Side-chain changes in a nanobody designed against ribosomal protein uS5

The target is the bacterial small ribosomal subunit protein uS5: MSAINPSELDLQEETVIKINRTAKVTSRGKRFRFSALVAIGDAKGHIGIGLGKSNEVISAIQKGKDIARRNIVKIPVINGTVPHKIIGKHGASRVIIKPASPGTGIIAGGGVRAVMEQVGIHNVLTKRYGSKNSSNMVFATLNGLLNLKDAVAIANKRGIRIGEVFS

The starting nanobody, numbered sequentially rather than by an antibody scheme, is: QVQLAESGGGLVQPGGSLRLSCSASGGKSRIYAMGWYRQAPGKQRELVASIAMVGEPITNYADSVKGRFTISRDNVEKRVYLEMNNLKPEDTAVYYCNALSSSGNYWGQGTQVTVSS

Here is the predicted structure of the unmutated complex.
Amino acid sequence: MSAINPSELDLQEETVIKINRTAKVTSRGKRFRFSALVAIGDAKGHIGIGLGKSNEVISAIQKGKDIARRNIVKIPVINGTVPHKIIGKHGASRVIIKPASPGTGIIAGGGVRAVMEQVGIHNVLTKRYGSKNSSNMVFATLNGLLNLKDAVAIANKRGIRIGEVFS
Amino acid sequence: QVQLAESGGGLVQPGGSLRLSCSASGGKSRIYAMGWYRQAPGKQRELVASIAMVGEPITNYADSVKGRFTISRDNVEKRVYLEMNNLKPEDTAVYYCNALSSSGNYWGQGTQVTVSS
């Protein structure tokens, strides 16, 4: 799968999901490091996630934006939802992602919601387990989405019509 | 387009105090962080202090100003303040407001701070 060129996409305004500060103790005292978790997408199946790190808050955000743009992937979104149930994992965090019918909305908290909005999933049921750390939850969500199979593949495997995949 | 307006600079004696203010206007872009940079003649622009404008008001300070300067924010007015105490001659510089938004990185025109007897 070739790298996706972000310049060819109609990307939305990014979402800065979380900014964290961590202390690093050195021989000369405390130093702070900053991280910024950023999501960007086109609401048409493309999503990028970036975790920028820097000694400065503004630089961490800029790095997160750049990383997210460089790491955009395509997700098989169909009819505003996912084609099947999947579990995404990252570290001690798990996110269950299930298809939902039109009108359900995004049933997700925090960073998981931001990912769904950016990728263009409008109807979905999610549940979070384990560590509720924002970074882990977002990457768990992305890992789940990356393992989705499209509706054509599911229909062929089950011998059913594409429309029946979601019923 | 975001426009930044600084105020509060001036001339002060060593050991004195000043309060800088910066407001953001004119844009509908989300502002993620604001801060202050300074530039003395012949030197590169350096960070003084910054603060996150989304979520928790996470701050960062240059080592040279820790304990003397305090940055704070007003998210409703899209404004930041820099309280500068115990000012020293080496704090003399043009102080620039900076804002990082979804549409770009914006700078104010600068306000002069001079610390001299």

All structures and binding effects described here are computed predictions, and none has been measured at the bench.

The first mutant combines A52M in CDR2 with L100Q in CDR3. The starting design, which serves as the reference, cannot be placed reliably on the target, so the partners of A52 and L100 are unknown. This variant is predicted to bind less avidly than the reference. Its position is also uncertain, so no contacts explain the loss, and both changes are dropped.

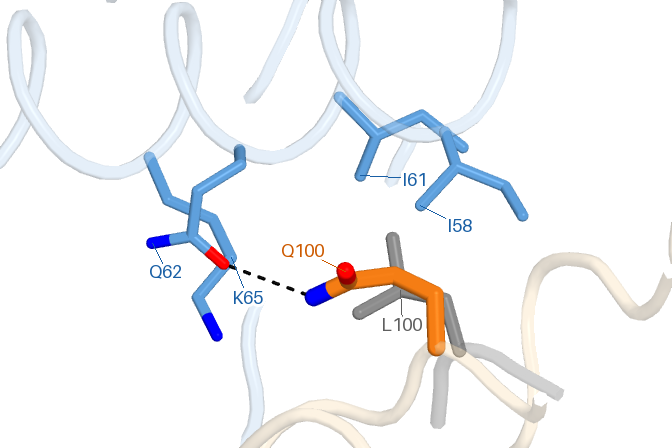
The L100Q change, with the old side chain in gray, the new one in orange and target I58, I61, Q62 and K65 in blue. In every panel, a dashed line is a polar contact in that particular model; the discussion ignores those that don't recur across predictions.

The second mutant pairs Y32M in CDR1 with N98W in CDR3, again with no known contacts for the original residues. Versus the reference, it is predicted to bind worse. No dependable arrangement of the complex emerges to suggest why, and the starting design remains the reference.

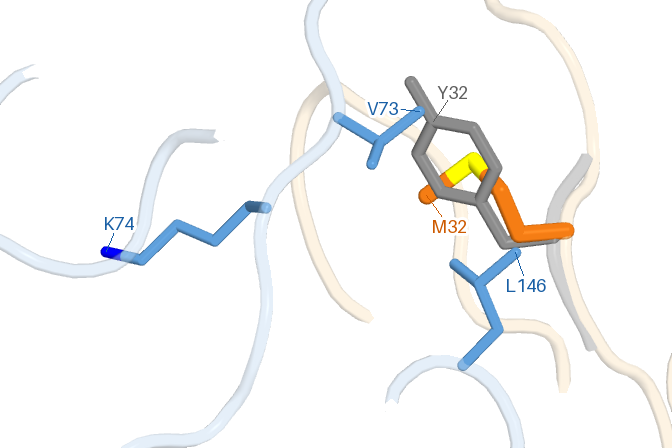
Y32M near target V73, K74 and L146, with the old binder laid onto the new pose.

Next come S101D and N105Q, at two CDR3 positions whose contacts in the reference are likewise undefined. The computed verdict is improved binding, and this mutant becomes the reference. The nanobody now takes a defined position, with its Q105 resting against I58 in a target helix, while its D101 makes no lasting contact. The longer glutamine may reach a surface that asparagine cannot, but neither change is tested alone, so the credit belongs to the pair.

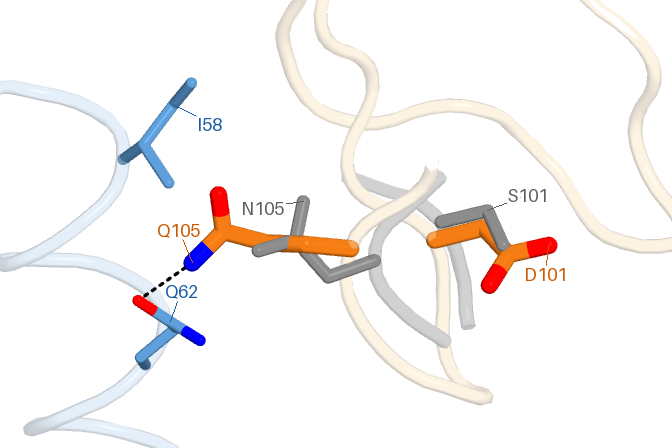
N105Q and S101D, shown with target I58 and Q62.

V54R replaces a CDR2 valine that lies against V16 in a target strand. Bearing this change, the binder is expected to bind far less strongly, and the valine stays. The mutant has no clear placement on the target. A long, charged arginine is probably a poor substitute where two small hydrophobic side chains meet.

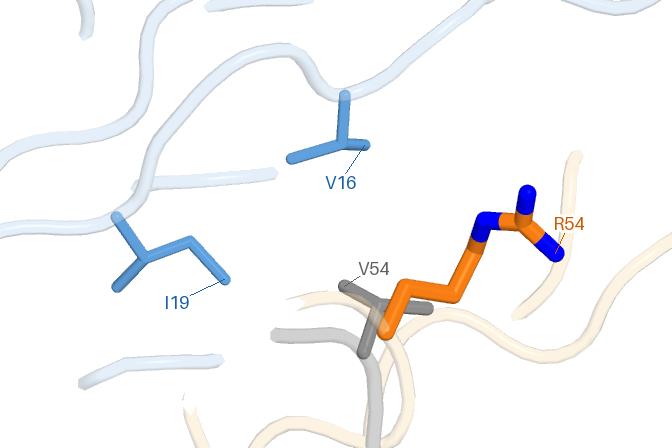
V54R beside target V16 and I19.

Y32H in CDR1 is then combined with I58H in CDR2. Binder Y32 hydrogen bonds to the side chain and backbone of target E14 and lies against E14, V16 and I61. Binder I58, distinct from the target residue of the same name, contacts target I19, R21 and F34. The double histidine variant is predicted to bind less avidly than the reference and is set aside. H32 keeps a hydrogen bond to E14 and still touches V16 and I61, but loses the backbone bond and the packing with E14. H58 gains a bond to the backbone of I19 while leaving F34. Reduced packing at either site could account for the decline.

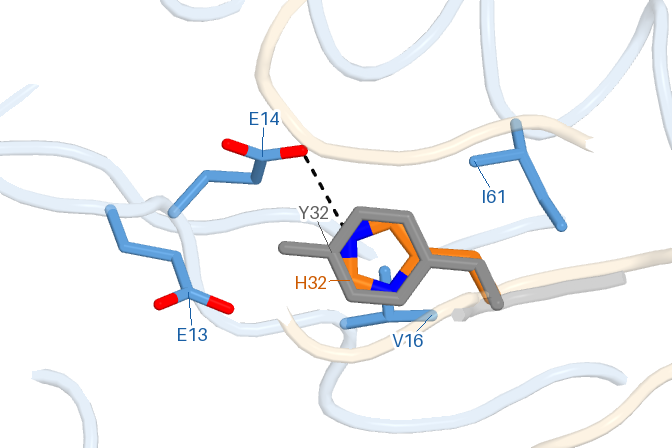
Y32H among target E13, E14, V16 and I61.

L100A shortens a CDR3 leucine that sits against the target's helical residues I58, I61 and Q62. Compared with the reference, the mutant binds worse in the prediction, so leucine is retained. The complex loses its defined arrangement, plausibly because the methyl group of alanine covers too little of this largely hydrophobic patch.

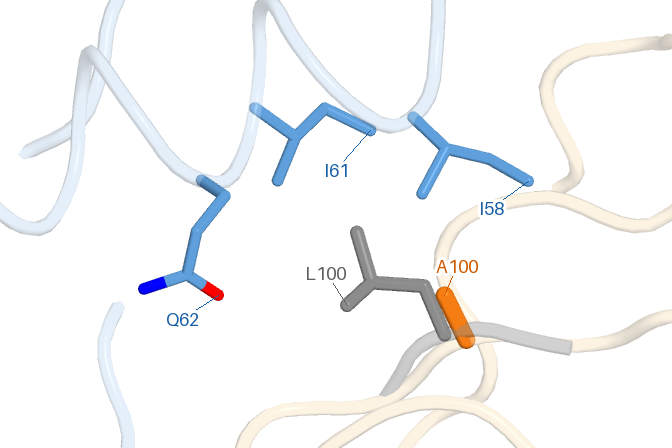
L100A facing target I58, I61 and Q62.

Y32K, made alone, replaces the binder tyrosine that hydrogen bonds to target E14 and contacts E14, V16 and I61. The predicted verdict is greatly improved binding, and Y32K joins S101D and N105Q in the reference. K32 gives up the hydrogen bonds to E14 but keeps the packing, and it forms a salt bridge with target E13. Elsewhere, binder S29 comes to touch E13 and binder S102 hydrogen bonds to E14, while binder I58 loses contact with target R21. Lysine seems to suit this mixed site because its hydrocarbon stem can lie along the nonpolar residues while its charged tip reaches the acidic loop.

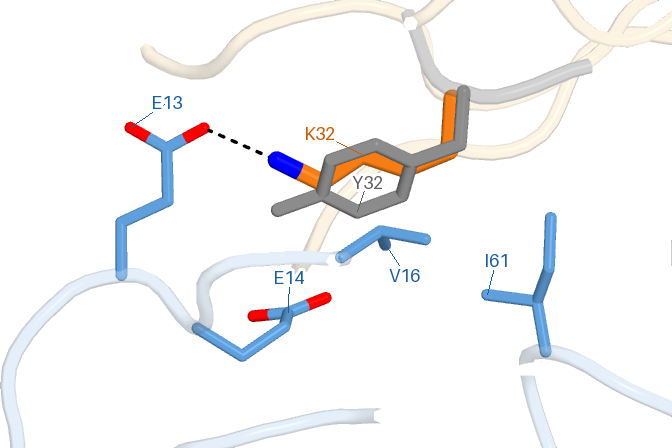
Y32K among target E13, E14, V16 and I61.

S29K alters the CDR1 serine that now touches target E13. With this change, the binder is predicted to bind with roughly unchanged strength, and the reference keeps serine. K29 also touches E13, but forms no salt bridge. Merely adding positive charge near this glutamate appears to offer little, perhaps because binder K32 already pairs with it.

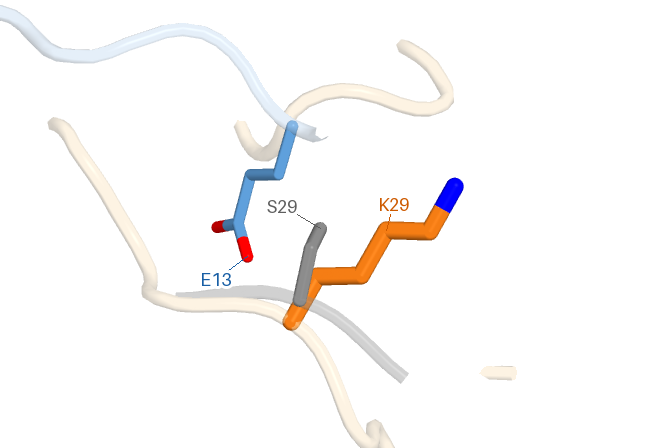
S29K next to target E13.

The following mutant joins V54N with L100A, replacing the binder valine on target V16 and the binder leucine on target I58, I61 and Q62. It is expected to bind far less avidly than the reference and is not kept. No reliable binding geometry is found. Weakening two hydrophobic contacts at once is a reasonable explanation, although the share of V54N is unclear, since L100A alone is tested on an earlier reference.

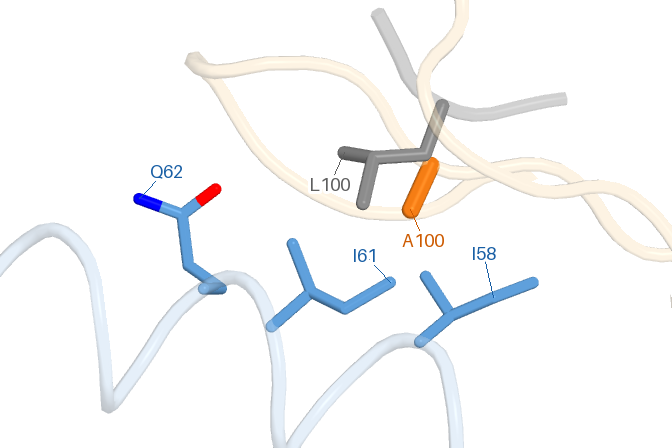
The L100A change of this pair, with target I58, I61 and Q62.

A33I enlarges a CDR1 alanine that nestles against target I58. Versus the reference, it is computed to bind far worse, and alanine stays. The mutant cannot be positioned with confidence, so its contacts are unknown. Both residues are hydrophobic, which points to size and shape: a branched isoleucine may leave too little room for the target helix.

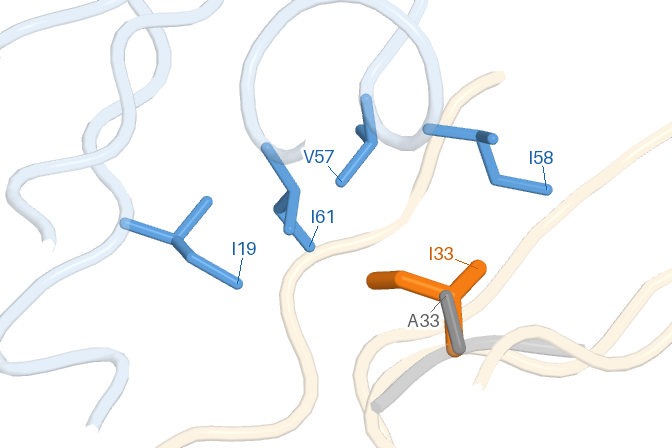
A33I with target I19, V57, I58 and I61.

R30K and K32F change the binder's CDR1 together. R30 hydrogen bonds to target E13 through its own backbone, while K32 supplies the salt bridge to E13 and lies along E14, V16 and I61. The modelled verdict is greatly worsened binding, and neither change is adopted. The new lysine preserves the backbone bond and the phenylalanine preserves the packing, but the salt bridge disappears, along with the contact of binder S29 with E13 and the bond from binder S102 to E14. These are the interactions that arrive with Y32K, suggesting that the charge at position 32 matters, though a contribution from R30K cannot be excluded.

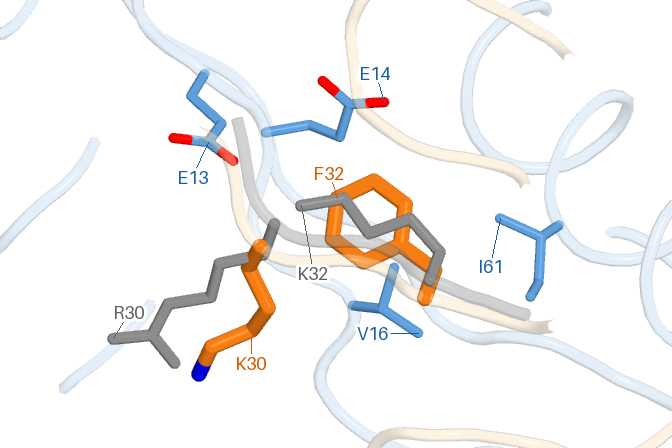
K32F and R30K with target E13, E14, V16 and I61.

A52L in CDR2 is next paired with L100A. Binder A52 only grazes target I19 and V57, whereas L100 covers target I58, I61 and Q62. Carrying both changes, the binder is expected to bind far less strongly, so the reference stands. Its placement becomes uncertain. Loss of the leucine contact with the helix probably contributes, and added bulk at position 52 may crowd the interface, but the effects are not separated.

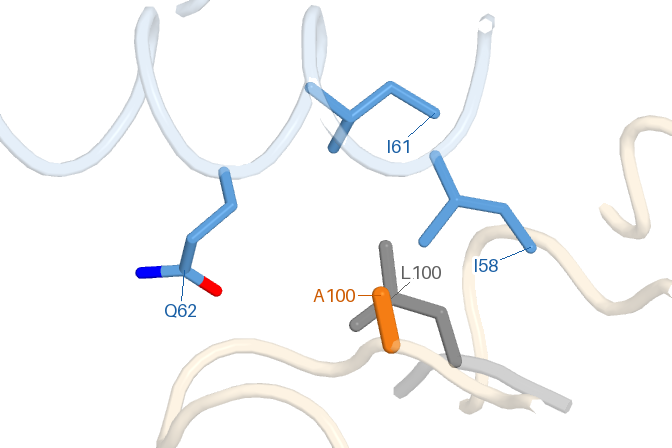
L100A in the mutant that also carries A52L, with target I58, I61 and Q62.

Another mutant combines R30L, at the residue whose backbone bonds to target E13, with L100I, at the leucine spanning target I58, I61 and Q62. This variant is predicted to bind far less avidly than the reference and is discarded. L30 maintains the backbone bond, but I100 reaches only target I58. Binder S29 also leaves E13, and the hydrogen bonds from binder S102 and Q105 to target E14 and Q62, respectively, are lost. Isoleucine branches closer to the backbone than leucine and may fit the helix less well, while removing arginine could weaken attraction to the acidic loop.

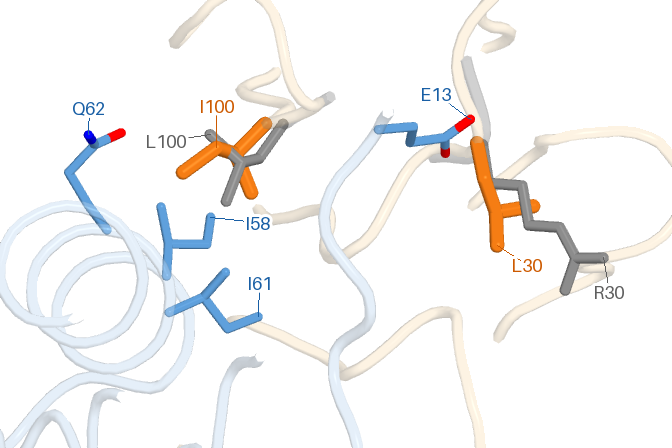
L100I and R30L with target E13, I58, I61 and Q62.

S50G and I58R both fall in CDR2, where binder S50 just brushes target V57 and binder I58 lies against target I19 and F34. Relative to the reference, the pair is predicted to bind far worse and is not carried forward. G50 still brushes V57. R58 keeps the packing and bonds to the backbone of I19, but brings its positive charge close to target K18 and R21. Binder N60 shifts its hydrogen bond from the backbone of target N55 to that of V57, and binder Q105 loses its bond to Q62. Charge repulsion is a plausible cause, possibly compounded by the flexibility of glycine.

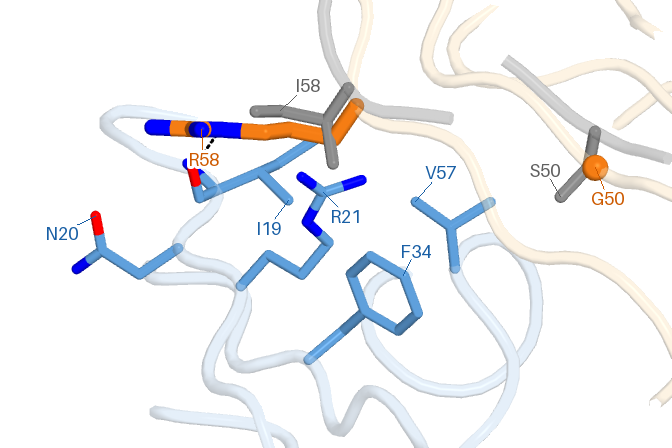
I58R and S50G with target I19, N20, R21, F34 and V57.

N98D places a negative charge on a CDR3 residue that makes only glancing contact with target I58. The computed verdict is worsened binding, and asparagine is kept. D98 touches that residue just as lightly, but binder Q105 loses both its contact with target I58 and its hydrogen bond to Q62. The cost therefore seems indirect, perhaps arising from a shift in CDR3.

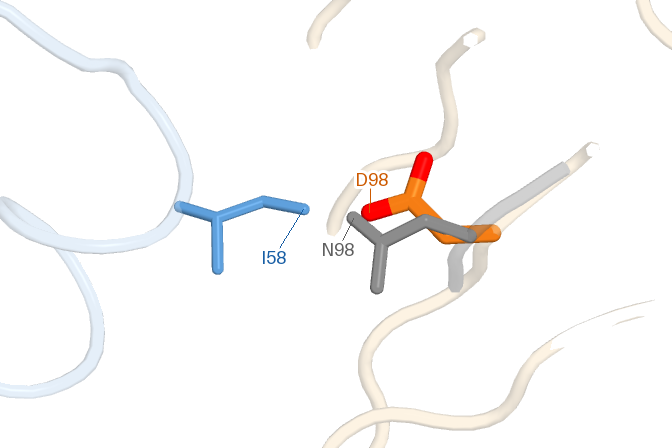
N98D near target I58.

The best design overall carries Y32K, S101D and N105Q. It is predicted to bind far better than the starting nanobody, and its interface is modelled with confidence.

Its sequence is: QVQLAESGGGLVQPGGSLRLSCSASGGKSRIKAMGWYRQAPGKQRELVASIAMVGEPITNYADSVKGRFTISRDNVEKRVYLEMNNLKPEDTAVYYCNALDSSGQYWGQGTQVTVSS

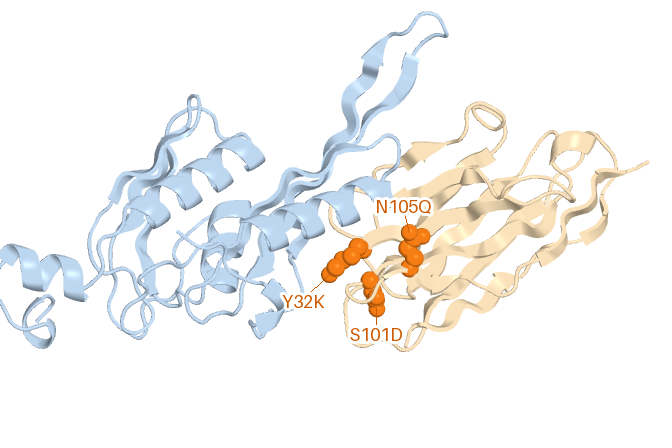
The whole final complex, with the target in pale blue, the binder in pale orange and the side chains of Y32K, S101D and N105Q as orange spheres.

Against uS5, the predictions favor a binder that combines close hydrophobic fit with one well-placed positive charge. Lysine at binder position 32 provides both, pairing with target E13 while lying along E14, V16 and I61. The target helix is best served by leucine at binder position 100, a small alanine at 33 and glutamine at 105, the last gained together with D101. On the target strands, the favored binder residues are nonpolar, with V54 against V16 and I58 against I19 and F34. Hydrogen bonds surround these contacts, running from the binder's R30 backbone to E13, S102 to E14 and K65, the T59 backbone to R21, and framework Y37 and N60 to E56 and the N55 backbone, respectively.

The predictions disfavor isoleucine at binder position 33, arginine at 54, aspartate at 98 and alanine at 100. On the less direct evidence of paired changes, they also argue against removing the charge at 32, altering the branching at 100 or placing a positive side chain at 58, close to the target's K18 and R21.